Mutating a minibinder against an anchovy NLRP1-like protein

The target is NACHT, LRR and PYD domains-containing protein 1-like, from Engraulis encrasicolus.

Target sequence: METDQQNLNRGQDNSQMVAAYLEEKKPEHIQSVTEVMPIADLLLAQRVIGQETYAKIKAATTSQNQMRLLFDGLHAAGAQGKLAFCTILHAKHPHLMQELWPAPPQ

Starting binder: SSSEERERRRLRRWVRALQRRVRSLAEEYGDEEAARELRRIIAEFDASDDMSVDELIIILVRLFSIIFRVMNQ

Backbone model:
Amino acid sequence: METDQQNLNRGQDNSQMVAAYLEEKKPEHIQSVTEVMPIADLLLAQRVIGQETYAKIKAATTSQNQMRLLFDGLHAAGAQGKLAFCTILHAKHPHLMQELWPAPPQ
Amino acid sequence: SSSEERERRRLRRWVRALQRRVRSLAEEYGDEEAARELRRIIAEFDASDDMSVDELIIILVRLFSIIFRVMNQ
Repeated sequence: METDQQNLNRGQDNSQMVAAYLEEKKPEHIQSVTEVMPIADLLLAQRVIGQETYAKIKAATTSQNQMRLLFDGLHAAGAQGKLAFCTILHAKHPHLMQELWPAPPQ
Repeated sequence: SSSEERERRRLRRWVRALQRRVRSLAEEYGDEEAARELRRIIAEFDASDDMSVDELIIILVRLFSIIFRVMNQ
């Protein structure tokens, strides 16, 4: 088991680890995610982001700017919202999240 | 399409794996709220064998949310 290895095993540790993980991986996700709107759609449906943030993301002209705006919205979200994003991203782009969450079954 | 069908099968397997994990955690922690939420999710999941990719992802979000909450108490 790695350091902080079972991020979902300890509630307080898991909250801090999710936030720290997202901040550490933010530059990589900004560069890797090219279709942001499918993710934003789900985050809006889950009420992780509001209509104002969603509209800003939709209006942005590059995927990098869309992701930056999405991360701005996630910064304000609580741990549950950040977890929803990680889950959605892992489901849509399994290779980006393998280190934090178990890989989806094949 | 066959690509979408493969993705749906993958996500359904993941949903089933997480349902088992949530059930185990709810029992271990004696968390009746988690058990009730899981039963609702199972009922929704079992009521449809035709969920879209996005609907299955939302099921995963709900299951991970339960895990996180149970372990965050």

All structures and binding outcomes here are computed predictions, with no experimental measurement behind them.

What happens when the starting binder, the first incumbent, takes L60→M in helix 3?

Prediction: Predicted binding is reduced. Leucine only grazes target T87 and A91, whereas methionine rests against T87. Elsewhere, binder N72 loses its hydrogen bond to target S15. The closer contact brings no net benefit, and the incumbent stays.

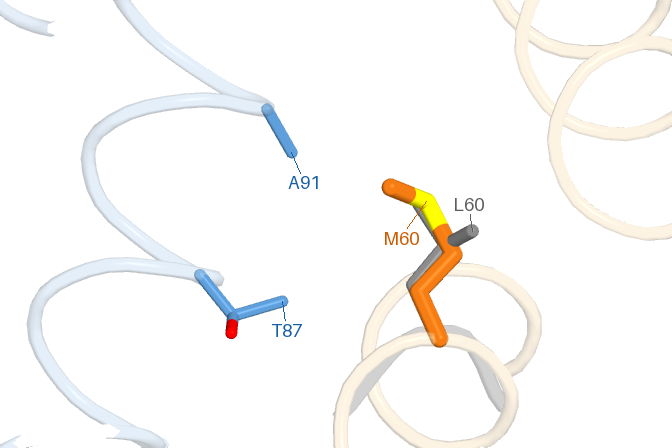
L60→M beside target T87 and A91, with the old side chain gray, the new one orange and target residues blue. These views use one predicted model apiece and draw its polar contacts as dashes; the discussion ignores those that don't recur across predictions.

How does a candidate fare with R10→K in helix 1 and I67→T and M71→E in helix 3?

Prediction: The set is predicted to be damaging and is dropped. Binder K10 and T67 make no steady target contact, and E71 trades methionine's packing on target N9 for a brush with N14. Binder R69 gains target Q80, but I57 loses target L42, F64 loses target L83, and N72 loses its hydrogen bond. Poorer nonpolar packing may be responsible.

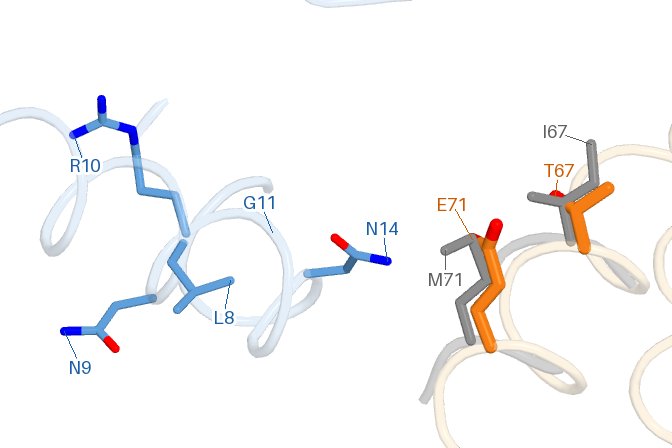
M71→E and I67→T, with target N9, G11 and N14.

What does R21→L do in helix 1?

Prediction: It reduces predicted binding, so arginine stays. A faint contact with target P102 disappears, as does the bond from binder N72 to target S15. These small changes do not clearly explain the result.

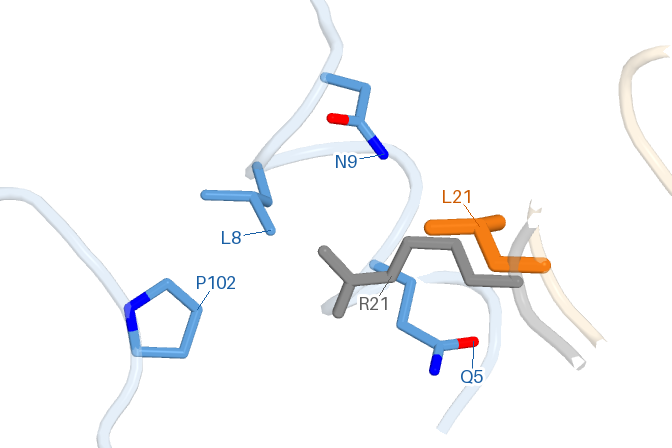
R21→L, with target Q5, L8, N9 and P102.

What follows from R13→F, also in helix 1?

Prediction: Predicted binding is greatly reduced, and the mutation is discarded. Arginine lies against target P105 and hydrogen-bonds to the backbone of Q106. Phenylalanine cannot donate that bond, which may be why the binder can no longer be placed reliably.

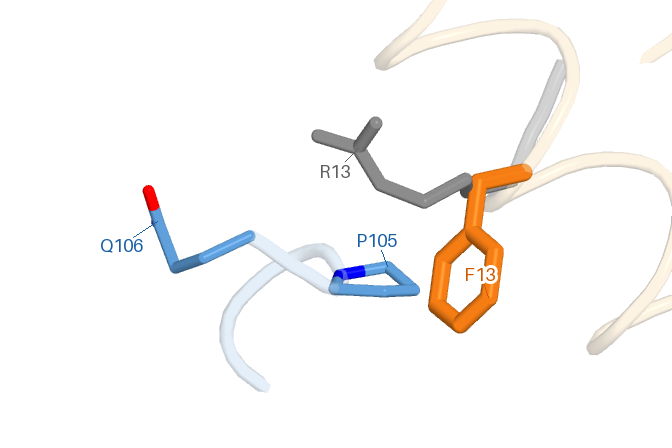
R13→F, with target P105 and Q106.

What if R21→L is combined with L60→I and V61→A in helix 3?

Prediction: The combination is predicted to be severely damaging, and the incumbent stands. Binder V61 normally sits against target A84, T87 and I88, while R21 and L60 make only glancing contacts. Alanine may leave a gap, but the candidate's placement is uncertain and V61→A is not tested alone.

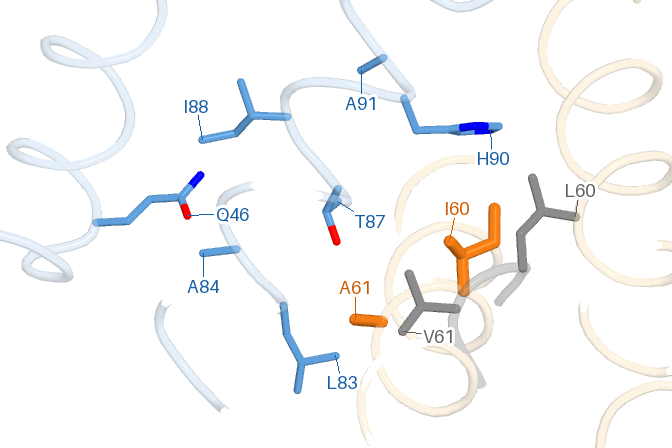
V61→A and L60→I, with target A84, T87, I88 and A91.

How does V53→A in helix 3 compare?

Prediction: Predicted binding is improved, and this candidate becomes the incumbent. Neither side chain holds a target contact, so the contacts leave the gain unexplained. The bond from binder N72 to target S15 is lost here too, suggesting that it is dispensable.

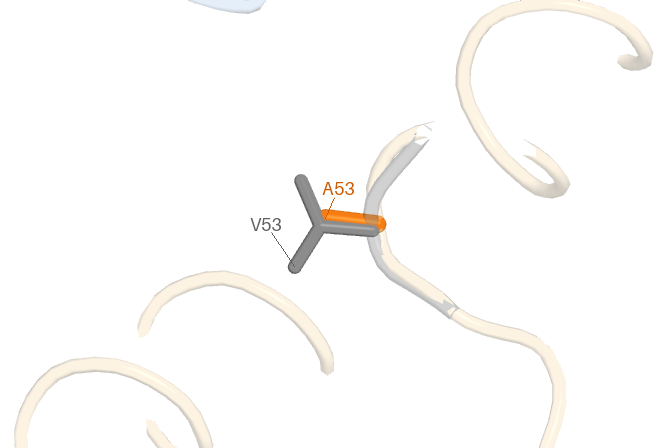
V53→A, with no target residue near enough to draw.

What comes of L25→M in helix 1 with F64→L and F68→L in helix 3?

Prediction: Predicted binding is sharply reduced, and none is kept. Binder position 25 stays out of contact. L64 retains target L83 and T87 but loses W101, while L68 retains target L83 and exchanges N14 for S15, A79 and Q80. Leucine may fill these sites less well than an aromatic ring, though the effects cannot be separated.

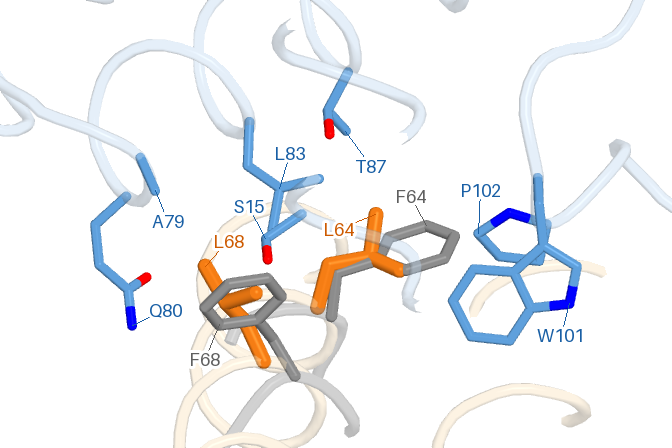
F68→L and F64→L, with target S15, A79, Q80, L83, T87 and W101.

What is the effect of I57→Y in helix 3?

Prediction: It is predicted to be highly damaging, so isoleucine remains. That side chain nestles among target L42, I88, A91 and K92. With tyrosine no dependable complex emerges, perhaps because its larger, hydroxyl-bearing ring fits this mostly nonpolar site poorly.

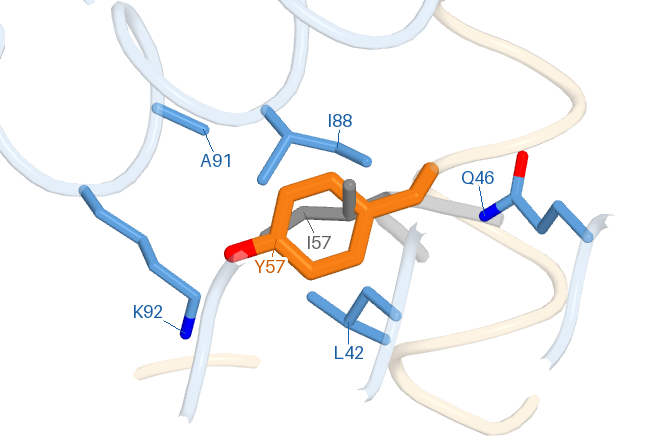
I57→Y, with target L42, I88, A91 and K92.

What about F64→Q in the same helix?

Prediction: This mutation is predicted to be advantageous and is carried forward. Phenylalanine presses against target L83, T87 and W101, which glutamine merely skims. Meanwhile, binder F68 gains target Q80, and binder R13 gains packing on target Q106 and a hydrogen bond to the P105 backbone. A flexible polar residue may let the binder settle more favorably.

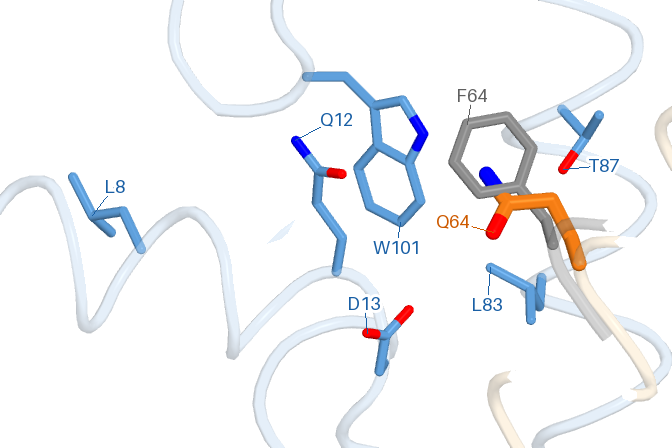
F64→Q, with target L83, T87 and W101.

What does the charge reversal E5→R do in helix 1?

Prediction: Predicted binding is essentially unchanged, and the incumbent stays. Neither residue engages the target. Binder R13 loses its bond to the backbone of target P105, apparently at little cost.

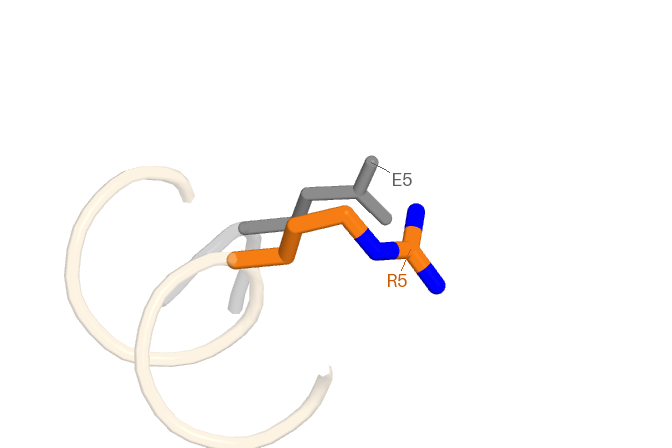
E5→R, with no target residue within drawing range.

How does S3→A fare near the start of helix 1?

Prediction: It is predicted to be tolerated, without displacing the incumbent. Neither serine nor alanine has a lasting target contact, so the hydroxyl probably contributes little.

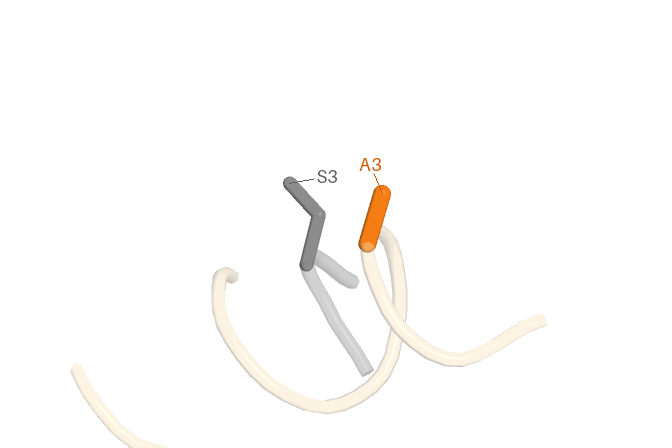
S3→A, with no target residue close enough to show.

What results from L11→A in helix 1?

Prediction: Predicted binding is about unchanged, and leucine is retained. Alanine gives up packing on target A91. New contacts may compensate: binder E7 forms a salt bridge with target K92, and binder R10 leans on target P94.

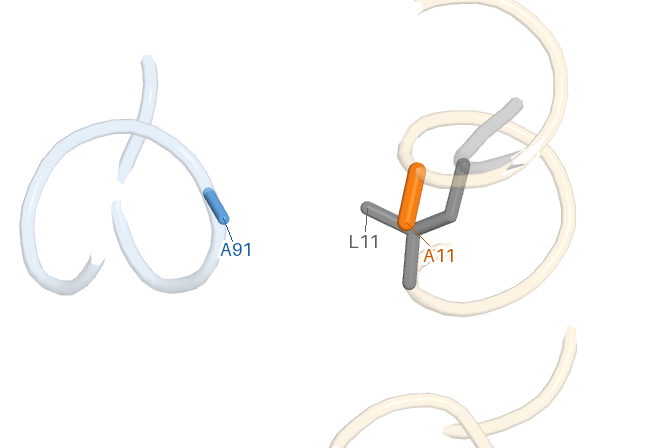
L11→A, with target A91.

What if S3→A and L18→A in helix 1 accompany Q64→R in helix 3?

Prediction: Predicted binding is improved, and all three enter the incumbent. Binder positions 3 and 18 have no steady target contact before or after. Where glutamine only skimmed the surface, R64 lies against target T87 and W101 and hydrogen-bonds to H90.

Binder L60 now meets target T87, the binder S65 backbone bonds to target Q80, and binder W14 exchanges target P104 for P94. Binder R13 loses its recent gains. Arginine's long stem and polar tip plausibly suit this site, but it is not tested apart from the alanines.

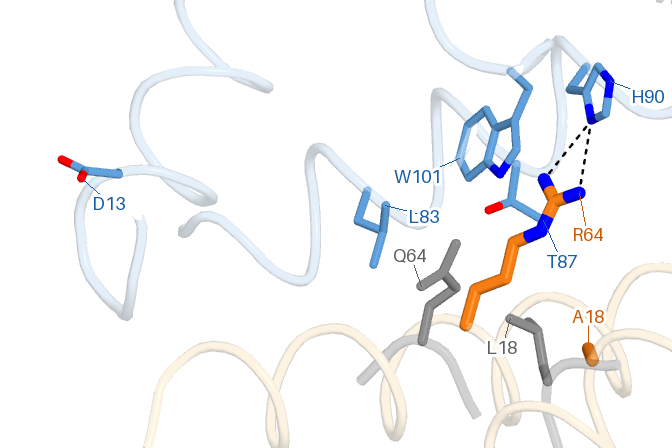
Q64→R and L18→A, with target T87, H90 and W101.

How does W14→L in helix 1 fare alongside L60→I and R64→I in helix 3?

Prediction: The candidate is predicted to be strongly damaging and is rejected. Binder W14 covers target H90, A91 and P94, none of which leucine holds. I60 only brushes target T87, and I64 contacts target L83 in place of T87, W101 and H90. The binder S65 backbone bond also goes. Any of these losses could contribute.

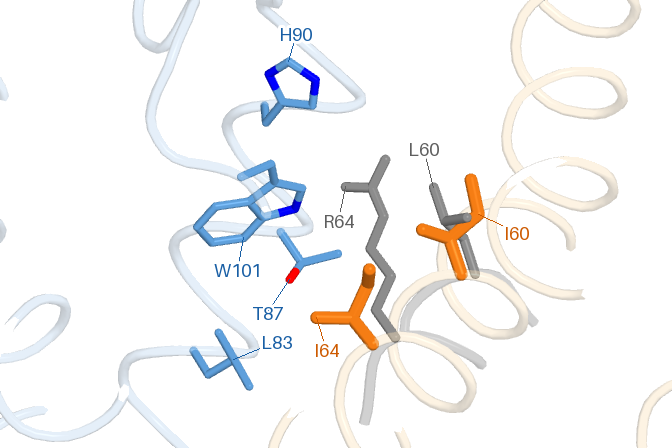
R64→I and L60→I, with target L83, T87, H90 and W101.

What happens with R64→F and R69→L in helix 3, plus Q73→E in the terminal loop?

Prediction: Predicted binding is greatly reduced, so the incumbent remains. Phenylalanine keeps target T87 and W101 but lacks the bond to H90, while contacts at binder positions 69 and 73 stay marginal or absent. Binder V61 gains target I88, but W14 loses target P94, L60 loses target T87, and S65 loses its backbone bond. This fits a polar preference at position 64, although the candidate's lower positive charge could also matter.

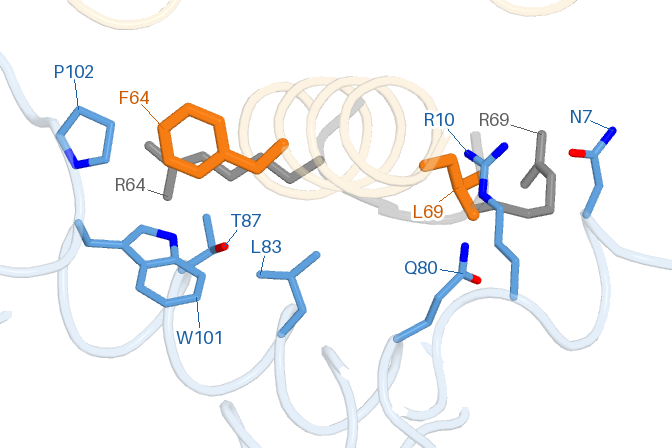
R64→F and R69→L, with target Q80, T87 and W101.

What does L60→E do in helix 3?

Prediction: It is predicted to be very damaging and is not kept. Glutamate contacts target T87 as leucine does, but the binder shifts, losing the bond from its R64 to target H90 and from its S65 backbone to target Q80. The cost of partly burying a charge is a plausible cause.

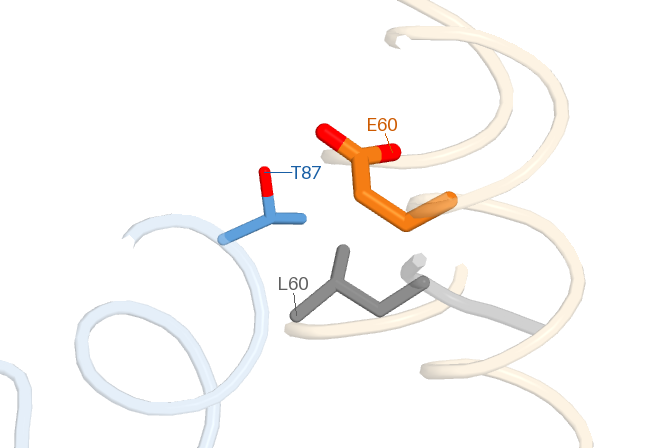
L60→E, with target T87.

The best design overall carries S3→A, L18→A, V53→A and F64→R. Its predicted binding is greatly improved over the start, and its interface is modelled with confidence.

Final binder: SSAEERERRRLRRWVRAAQRRVRSLAEEYGDEEAARELRRIIAEFDASDDMSADELIIILVRLRSIIFRVMNQ

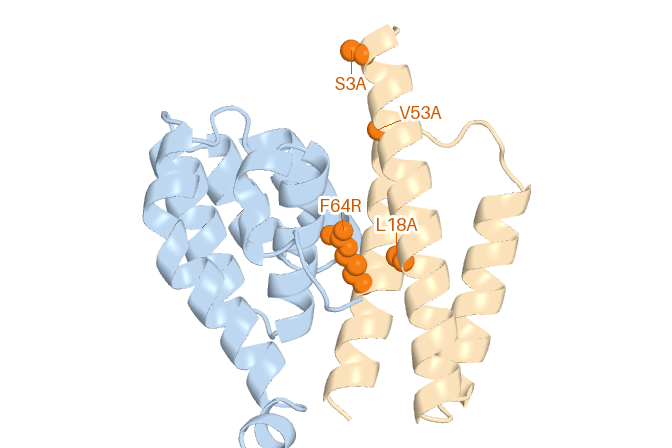
The final complex, with the target pale blue, the binder pale orange and side chains that differ from the start as orange spheres.

The predictions favor a binder with a nonpolar face on helix 3. Binder I57 and I58 sit by target L42, L60 and V61 by target T87, and F68 by target A79 and L83. Polar contacts complete this face: binder D54 pairs with target K92, and binder S65 bonds to target Q80. Position 64 appears to prefer a long polar side chain, with arginine reaching target H90. From helix 1, binder W14 lays a broad ring over target H90, A91 and P94, and binder R10 bonds to the backbone of target A91.

The predictions disfavor tyrosine at binder position 57, glutamate or methionine at 60, phenylalanine at 13 and leucine at 21. Shrinking binder W14, V61 or F68 also looks risky, though that evidence comes only from combined mutations.